A minibinder against an Alteromonas/Salinimonas tetratricopeptide repeat protein

The starting design was a 66-residue minibinder that laid two helices against a tetratricopeptide repeat protein from the Alteromonas/Salinimonas group. All structures and binding effects described here were predicted, and none was measured.

Target sequence: MMKSPALDPKHKQWLQVNPEIARKQRAELHNLAQQYQQAGQPEEAIIQAEKALDTAHAVIVALRNPQTSAQTISEDFIAYAALTIYLASRYAEADRQPAADALYEQNQQQLMALTPLYASEPELATLIHSVVQGLAKQPPANTVPGAAGLH

Starting binder sequence: MSDDDDDDDDDEAKEEAMEELRKAFKKMLDEAKKASKSGGGGDDEAAVYLFFVLVKYYYLAISALA

Predicted complex (target, then binder):
């Protein structure tokens, strides 16, 4: 449709059933995107961030394992949101603001679709609500890392 | 830098840093749990504040991988 998928669909399905590997890949690709950005290679940073975000999406849509702690699930949603903000900032800096805007809208919709699965876990439902509200602000990446100072 | 990277203990140090950040993350999630049990406060500013704090901790964890 709009773009080629960032991950091969069969690989994404495999990551959904291997979430520990997916979490490691998510973090490594996010860090790699940051390295490309620092090296002045913004097109490569976008490619890796798109893969990282699609990996993070595979984790949050995966079939729930009841052994997974609430902390780990919360980290998964925060990682998805952090990558949304990061990639949207990469799009905006590349003069692709419509892509950034679409990403925020689409990823808010994904999170809202997942929220009912957590109706019996109020702390997680509250966290997902916080994530949706935060993404609705469309924050630039520089408002998230300690640039604002104190909280 | 005085640490001697012989590759045997780099992963252990990174795991310890990640564990400390996970502990901080857990403490902040516990504060969110208390806020959700208060129920009807309805203050979207508090929800957004918590979101930014958690994302800040996550970015710190990602940077520690470098």

On the binder's first helix, Arg22 formed a salt bridge with target Glu75, while Phe25 rested on target Glu75 and Ile78. On the second, Phe51, Leu54, Val55 and Tyr58 covered a hydrophobic patch around target Ile78, Ala82 and Ile85, and Ile62 reached target Ala27, His30 and Asn31. This design was the first reference, meaning the best so far, from which each new design was made and against which it was ranked. Residues belong to the binder unless marked as the target's.

Design 1 combined p.Phe51Ile, p.Val53His and p.Lys56Phe and ranked far worse. Of the replaced residues, only Phe51 had been well engaged, against target Ala81, Ile85, Val131 and Gly134. Altered packing there may have contributed, but no reliable pose emerged to show it.

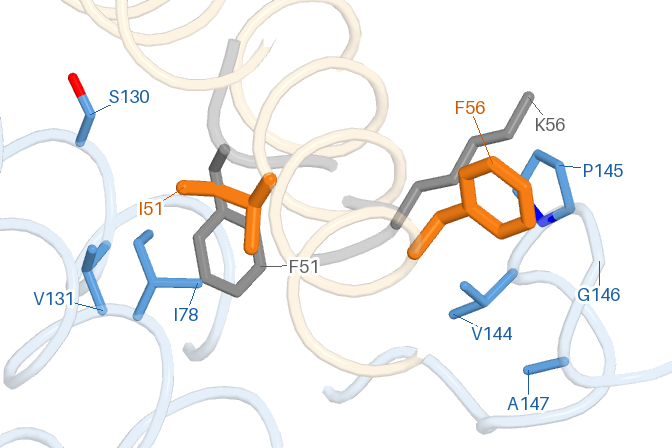
Mutations p.Phe51Ile and p.Lys56Phe near target Ile78, Val131 and Val144, with old side chains gray, new ones orange and target residues blue. Dashes in these pictures mark polar contacts in a single prediction; some don't hold up in repeat predictions, and the text doesn't count them.

Design 2, with p.Lys26Ile, p.Lys33Glu and p.Val53Ala, was predicted to be deleterious. Lys33 had lain against target Glu123, so a glutamate there could have been repelled, although the binder's placement was uncertain.

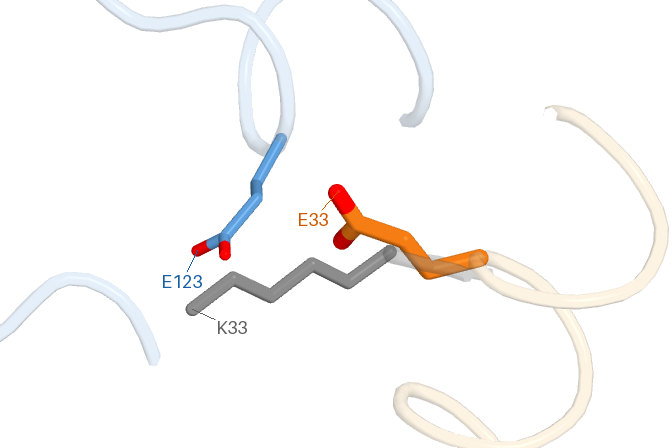
Mutation p.Lys33Glu beside target Glu123.

Design 3 carried p.Arg22Ser, p.Asp44Leu and p.Ala66Leu and was predicted to destabilize the complex greatly. Asp44 and Ala66 had been peripheral, whereas Arg22 had paired with target Glu75, a salt bridge that serine cannot form. Without a dependable pose, the cause remained open.

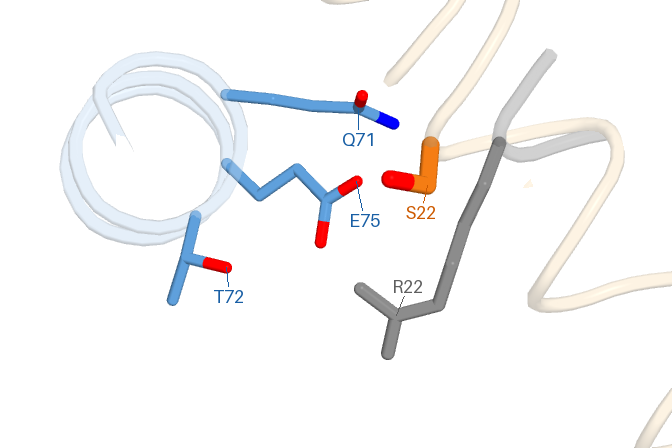
Mutation p.Arg22Ser, overlaid on the reference pose, near target Gln71 and Glu75.

Design 4 introduced p.Ala47Thr, p.Val55Asn and p.Lys56Asn and ranked much worse. Val55 had sat against target Ala82 and Val144, nonpolar neighbors that would probably leave an asparagine amide without hydrogen-bond partners. The new geometry was unresolved.

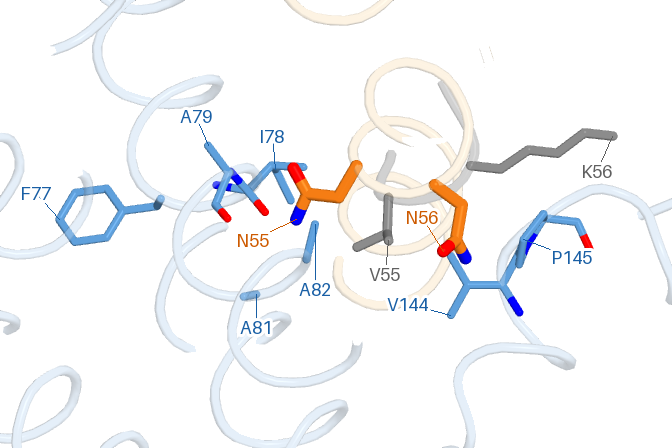
Mutations p.Val55Asn and p.Lys56Asn, overlaid on the reference pose, near target Ala82 and Val144.

In design 5, p.Ala47Met, p.Phe52Ile and p.Tyr59Arg were together predicted to be strongly deleterious. Ala47 had contacted target Ser130, Phe52 had met target Pro139, and Tyr59 had hydrogen-bonded to the backbone of target Ala82. The variant could not be placed reliably, and any of the changes might have been responsible.

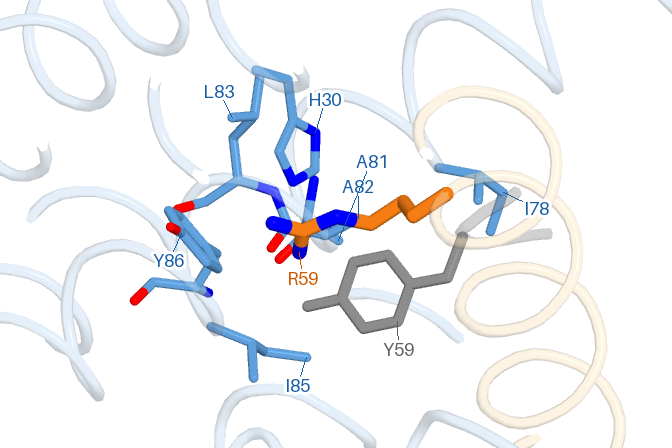
Mutation p.Tyr59Arg, overlaid on the reference pose, near target His30 and Ala82.

Design 6 paired p.Phe51His with p.Tyr58Phe and ranked far worse. Position 58, over target Ile78, Ala79 and Ala82, lost only a hydroxyl, while position 51 gained a polar ring in nonpolar surroundings. The latter seemed the likelier cost, though no trustworthy structure supported this.

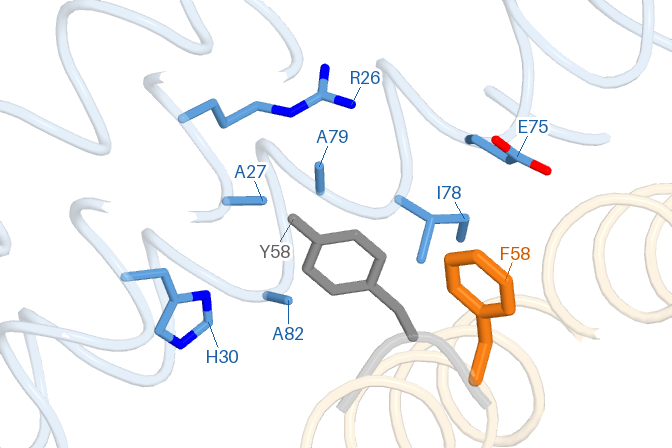
Mutation p.Tyr58Phe, overlaid on the reference pose, near target Ile78, Ala79 and Ala82.

Design 7, bearing p.Ala47Thr, p.Tyr49Pro and p.Tyr58Val, was predicted to destabilize the complex severely. Tyr49 had made no lasting target contact, but proline could have disrupted the second helix, and valine would cover less of the hydrophobic patch than Tyr58. The pose was too uncertain to check either idea.

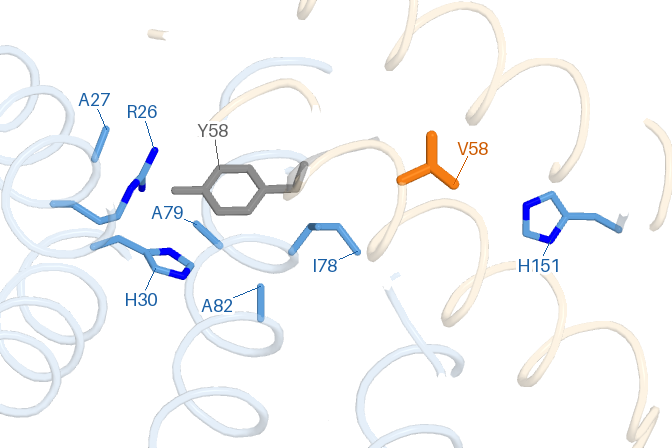
Mutation p.Tyr58Val, overlaid on the reference pose, near target Ile78 and Ala82.

Design 8 brought in p.Arg22Trp, p.Phe25His and p.Ala66Leu and ranked worse. It removed the positive charge facing target Glu75 and made the ring beside target Ile78 more polar. Either might have mattered, but the new contacts could not be established.

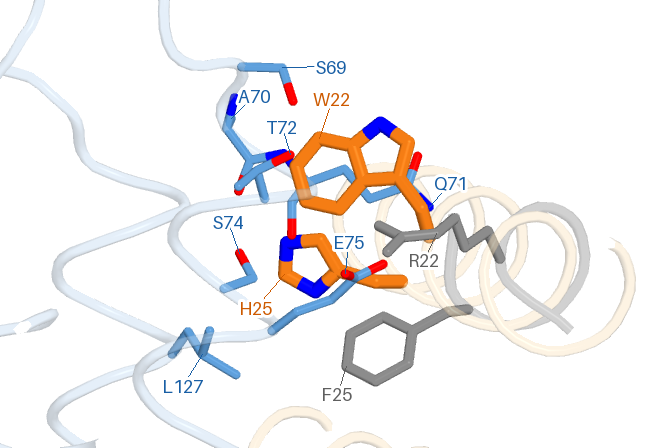
Mutations p.Arg22Trp and p.Phe25His, overlaid on the reference pose, near target Gln71 and Glu75.

Design 9 combined p.Phe51Tyr, p.Val55Ile and p.Ile62His and was predicted to be highly deleterious. Each original side chain had packed against the target, so added bulk or polarity may have fitted poorly. No clear binding arrangement emerged.

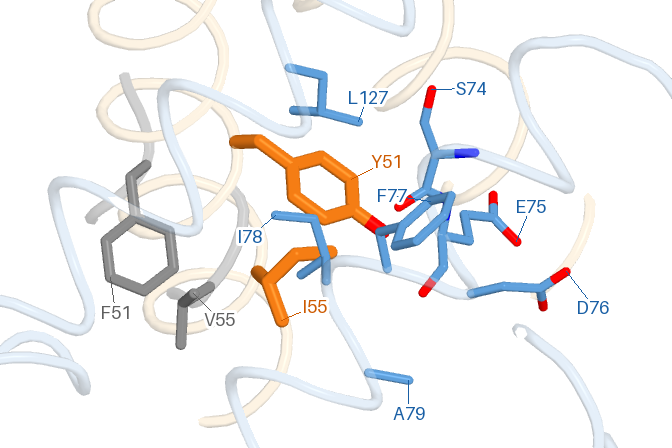
Mutations p.Phe51Tyr and p.Val55Ile, overlaid on the reference pose, near target Ile78 and Leu127.

Design 10, with p.Val48Ala and p.Phe51Met, ranked much worse. Val48 had leaned on target Gln133 and Lys137. Shortening it while putting a flexible chain at position 51 may have loosened this end of the helix, although the pose was unreliable.

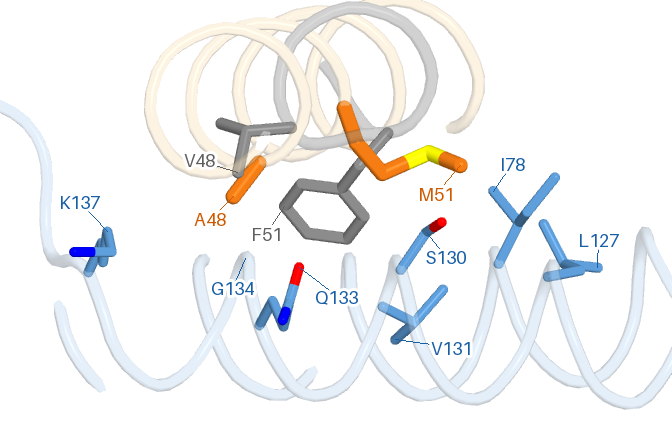
Mutations p.Phe51Met and p.Val48Ala near target Val131, Gln133 and Lys137.

Design 11 carried p.Val48Tyr, p.Phe51Asn and p.Leu65Tyr and was predicted to destabilize the complex greatly. Larger rings replaced the side chains facing target Gln133 and Ala27, and an amide replaced the ring facing target Val131. Crowding and buried polarity were plausible causes, with no settled structure to separate them.

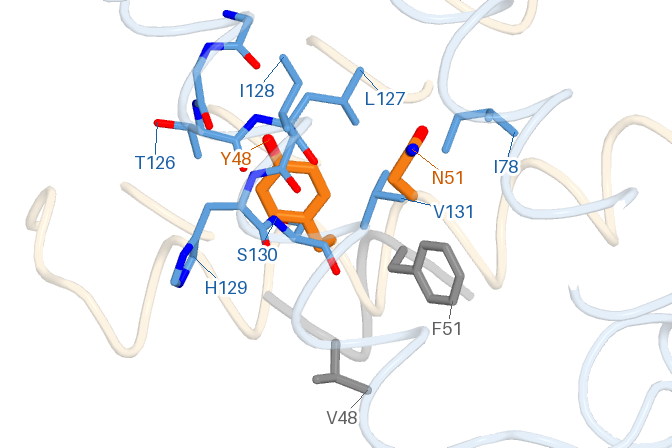
Mutations p.Phe51Asn and p.Val48Tyr, overlaid on the reference pose, near target Leu127, Ser130 and Val131.

Design 12 paired p.Leu29Lys with p.Tyr59Asn and was predicted to be beneficial, becoming the reference. Leu29 had rested on target Gln71 and Ser74, whereas Lys29 formed a salt bridge with target Glu123. Asn59 gave up the tyrosine's packing and hydrogen bond and only grazed the target. Elsewhere, Phe51 gained contact with target Ile78 and Val55 with target Ile85, while Arg22 lost its salt bridge and Lys33 its packing against target Glu123. The new charge pair and hydrophobic contacts apparently outweighed the losses, though neither mutation was tried alone.

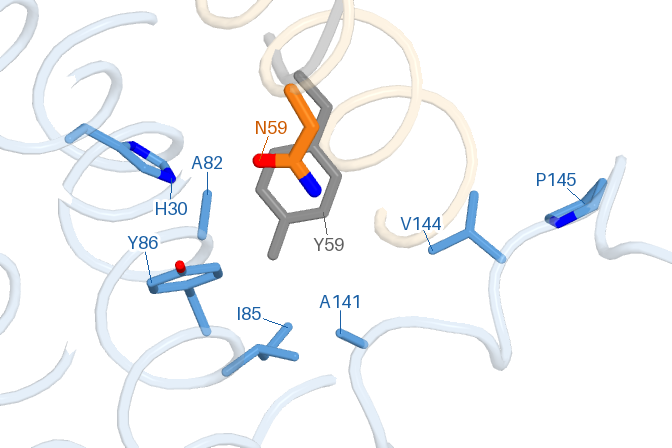
Mutation p.Tyr59Asn near target His30, Ala82 and Pro145.

Design 13 added p.Lys33Glu, p.Asn59Thr and p.Ile62Leu and ranked worse than the new reference. Glu33 lay close to target Glu123, again suggesting repulsion. Thr59 made only glancing contact, and Leu62 kept the isoleucine's packing partners but lost its backbone hydrogen bond to target Asn31. The hydrogen bond from Ser63 to target Gln34 also disappeared.

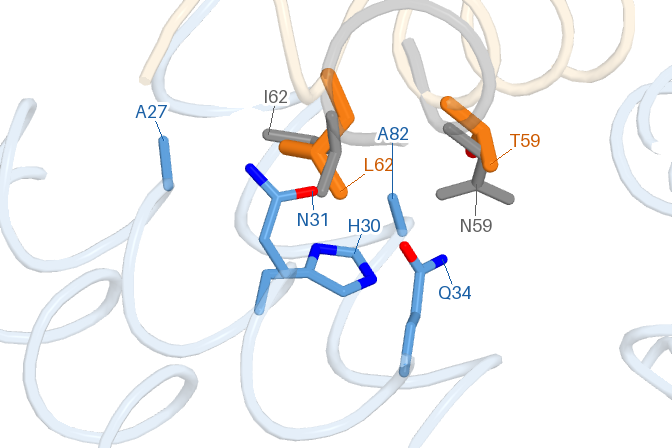
Mutations p.Ile62Leu and p.Asn59Thr near target His30, Asn31 and Gln34.

In design 14, p.Phe25Tyr, p.Asp44Lys and p.Lys56Tyr were predicted to be neutral overall and were not kept. Tyr25 retained only target Ser74 from the phenylalanine's broad footprint, and Lys44 lost the aspartate's hydrogen bond to target Gln133. Tyr56 picked up target Pro145, so gains along that loop may have offset the losses.

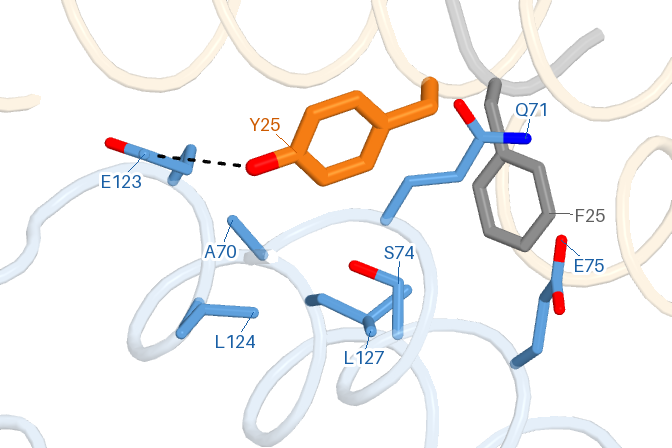
Mutation p.Phe25Tyr near target Gln71, Ser74 and Glu75.

Design 15 introduced p.Met28Phe, p.Ser36Arg and p.Phe51Val, was predicted to stabilize the complex, and replaced design 12 as the reference. Where Met28 had merely brushed the surface, Phe28 lay against target Thr126, Leu127 and Ser130. Arg36 just reached target Thr126. Val51 covered less than the phenylalanine had, contacting target Ser130 and Val131. The new ring at position 28 may have compensated by packing on the same target helix.

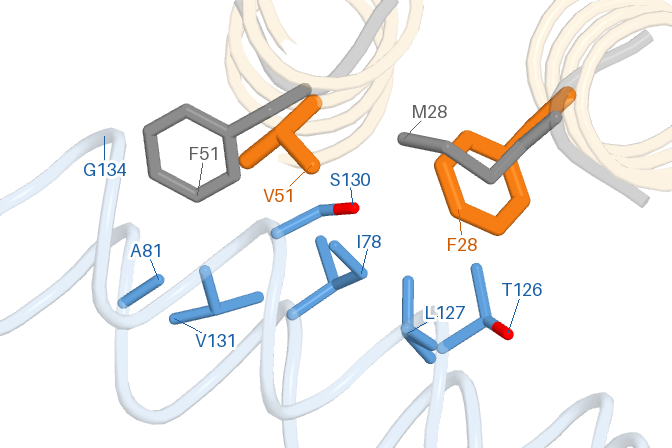
Mutations p.Phe51Val and p.Met28Phe near target Leu127, Ser130 and Val131.

Design 16, with p.Leu21Phe, p.Ala32Gly and p.Tyr58Trp, ranked better and became the reference in turn. Leu21 had made no persistent contact, but Phe21 met target Glu75 and Ile78. Trp58 kept target Ile78 and Ala79 and exchanged target Ala82 for Glu75, while Gly32 stayed clear of the target. Phe25 lost target Ile78, but Arg36 gained target Pro122 and Ser63 a backbone hydrogen bond to target Gln34. Broader aromatic cover around target Ile78 was a plausible source of the gain.

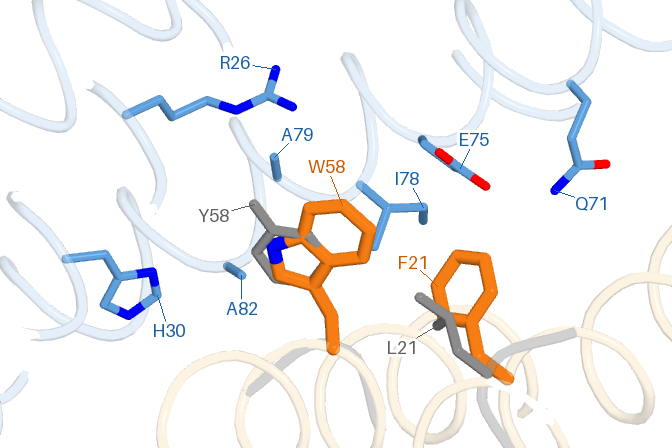
Mutations p.Tyr58Trp and p.Leu21Phe near target Glu75, Ile78 and Ala79.

Design 17 paired p.Lys34Ala with p.Val55Ala and was predicted to be strongly deleterious. Position 34 had no stable target contact before or after. Ala55 still touched target Ala82 but no longer reached target Ile85, and Phe28 and Lys29 lost their packing on target Thr126 and Glu123, respectively. An underfilled hydrophobic site was the simplest explanation, although an indirect effect from position 34 remained possible.

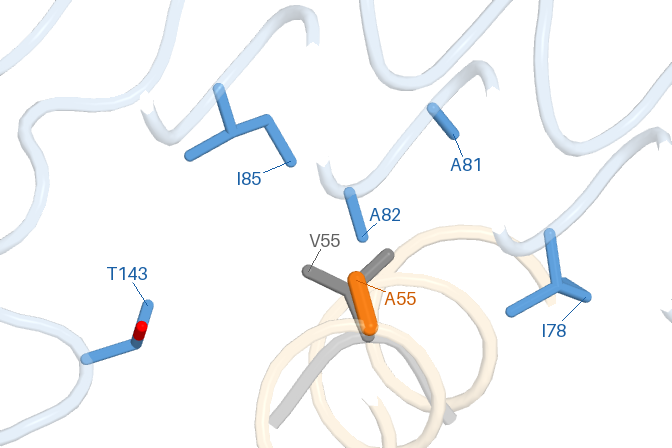
Mutation p.Val55Ala near target Ala82 and Ile85.

Design 18 carried p.Lys29Arg and p.Lys56Tyr and ranked about the same, leaving the reference unchanged. Arg29 traded the lysine's packing against target Glu123 for a hydrogen bond to target Gln71, seemingly an even exchange. Tyr56 found no consistent partner.

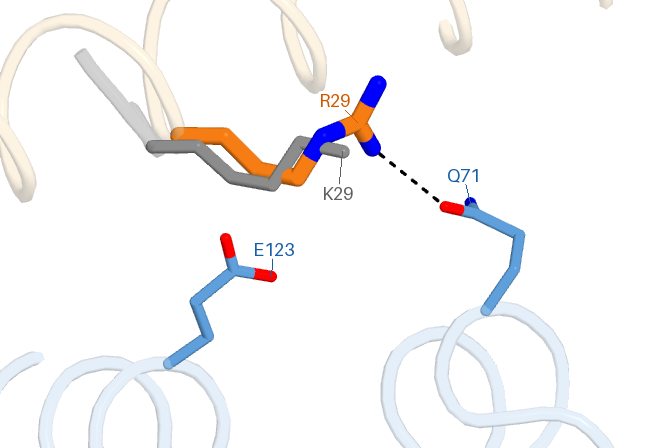
Mutation p.Lys29Arg near target Gln71 and Glu123.

The best overall was design 16, which ranked far better than the start and had a confidently predicted interface. It carried p.Leu21Phe, p.Met28Phe, p.Leu29Lys, p.Ala32Gly, p.Ser36Arg, p.Phe51Val, p.Tyr58Trp and p.Tyr59Asn.

Final binder sequence: MSDDDDDDDDDEAKEEAMEEFRKAFKKFKDEGKKARKSGGGGDDEAAVYLVFVLVKYWNLAISALA

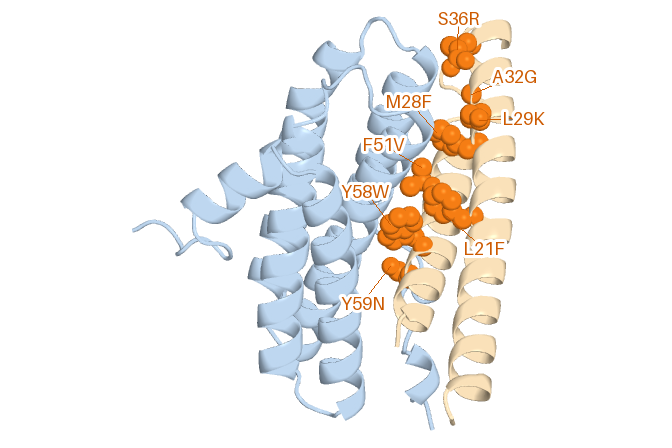
The final complex, with the target pale blue, the binder pale orange and side chains that differ from the start as orange spheres.

The predictions favored a hydrophobic face shared between the binder's helices. Aromatic Phe21 and Trp58 covered target Glu75 and Ile78, Phe25 met target Gln71 and Ser74, Phe28 lay around target Leu127, and Phe52 reached the loop at target Pro139. Aliphatic Val51, Leu54 and Val55 filled the center, with position 55 apparently needing enough nonpolar bulk to reach target Ile85. At the edges, the predictions favored lysine or arginine at position 29, Arg36 by target Pro122 and Thr126, and Ile62 and Ser63 hydrogen-bonded to target Asn31 and Gln34, the isoleucine through its backbone. Positions 51 and 59 could do without aromatic rings, given suitable accompanying changes.

The predictions disfavored designs with glutamate at position 33 near target Glu123, polar side chains at 51 or 55, alanine at 55, or proline within the second helix. Nonpolar character alone was no guarantee at position 51, since designs with isoleucine or methionine there also ranked far worse. Every design changed more than one residue, so these preferences were inferred from combinations.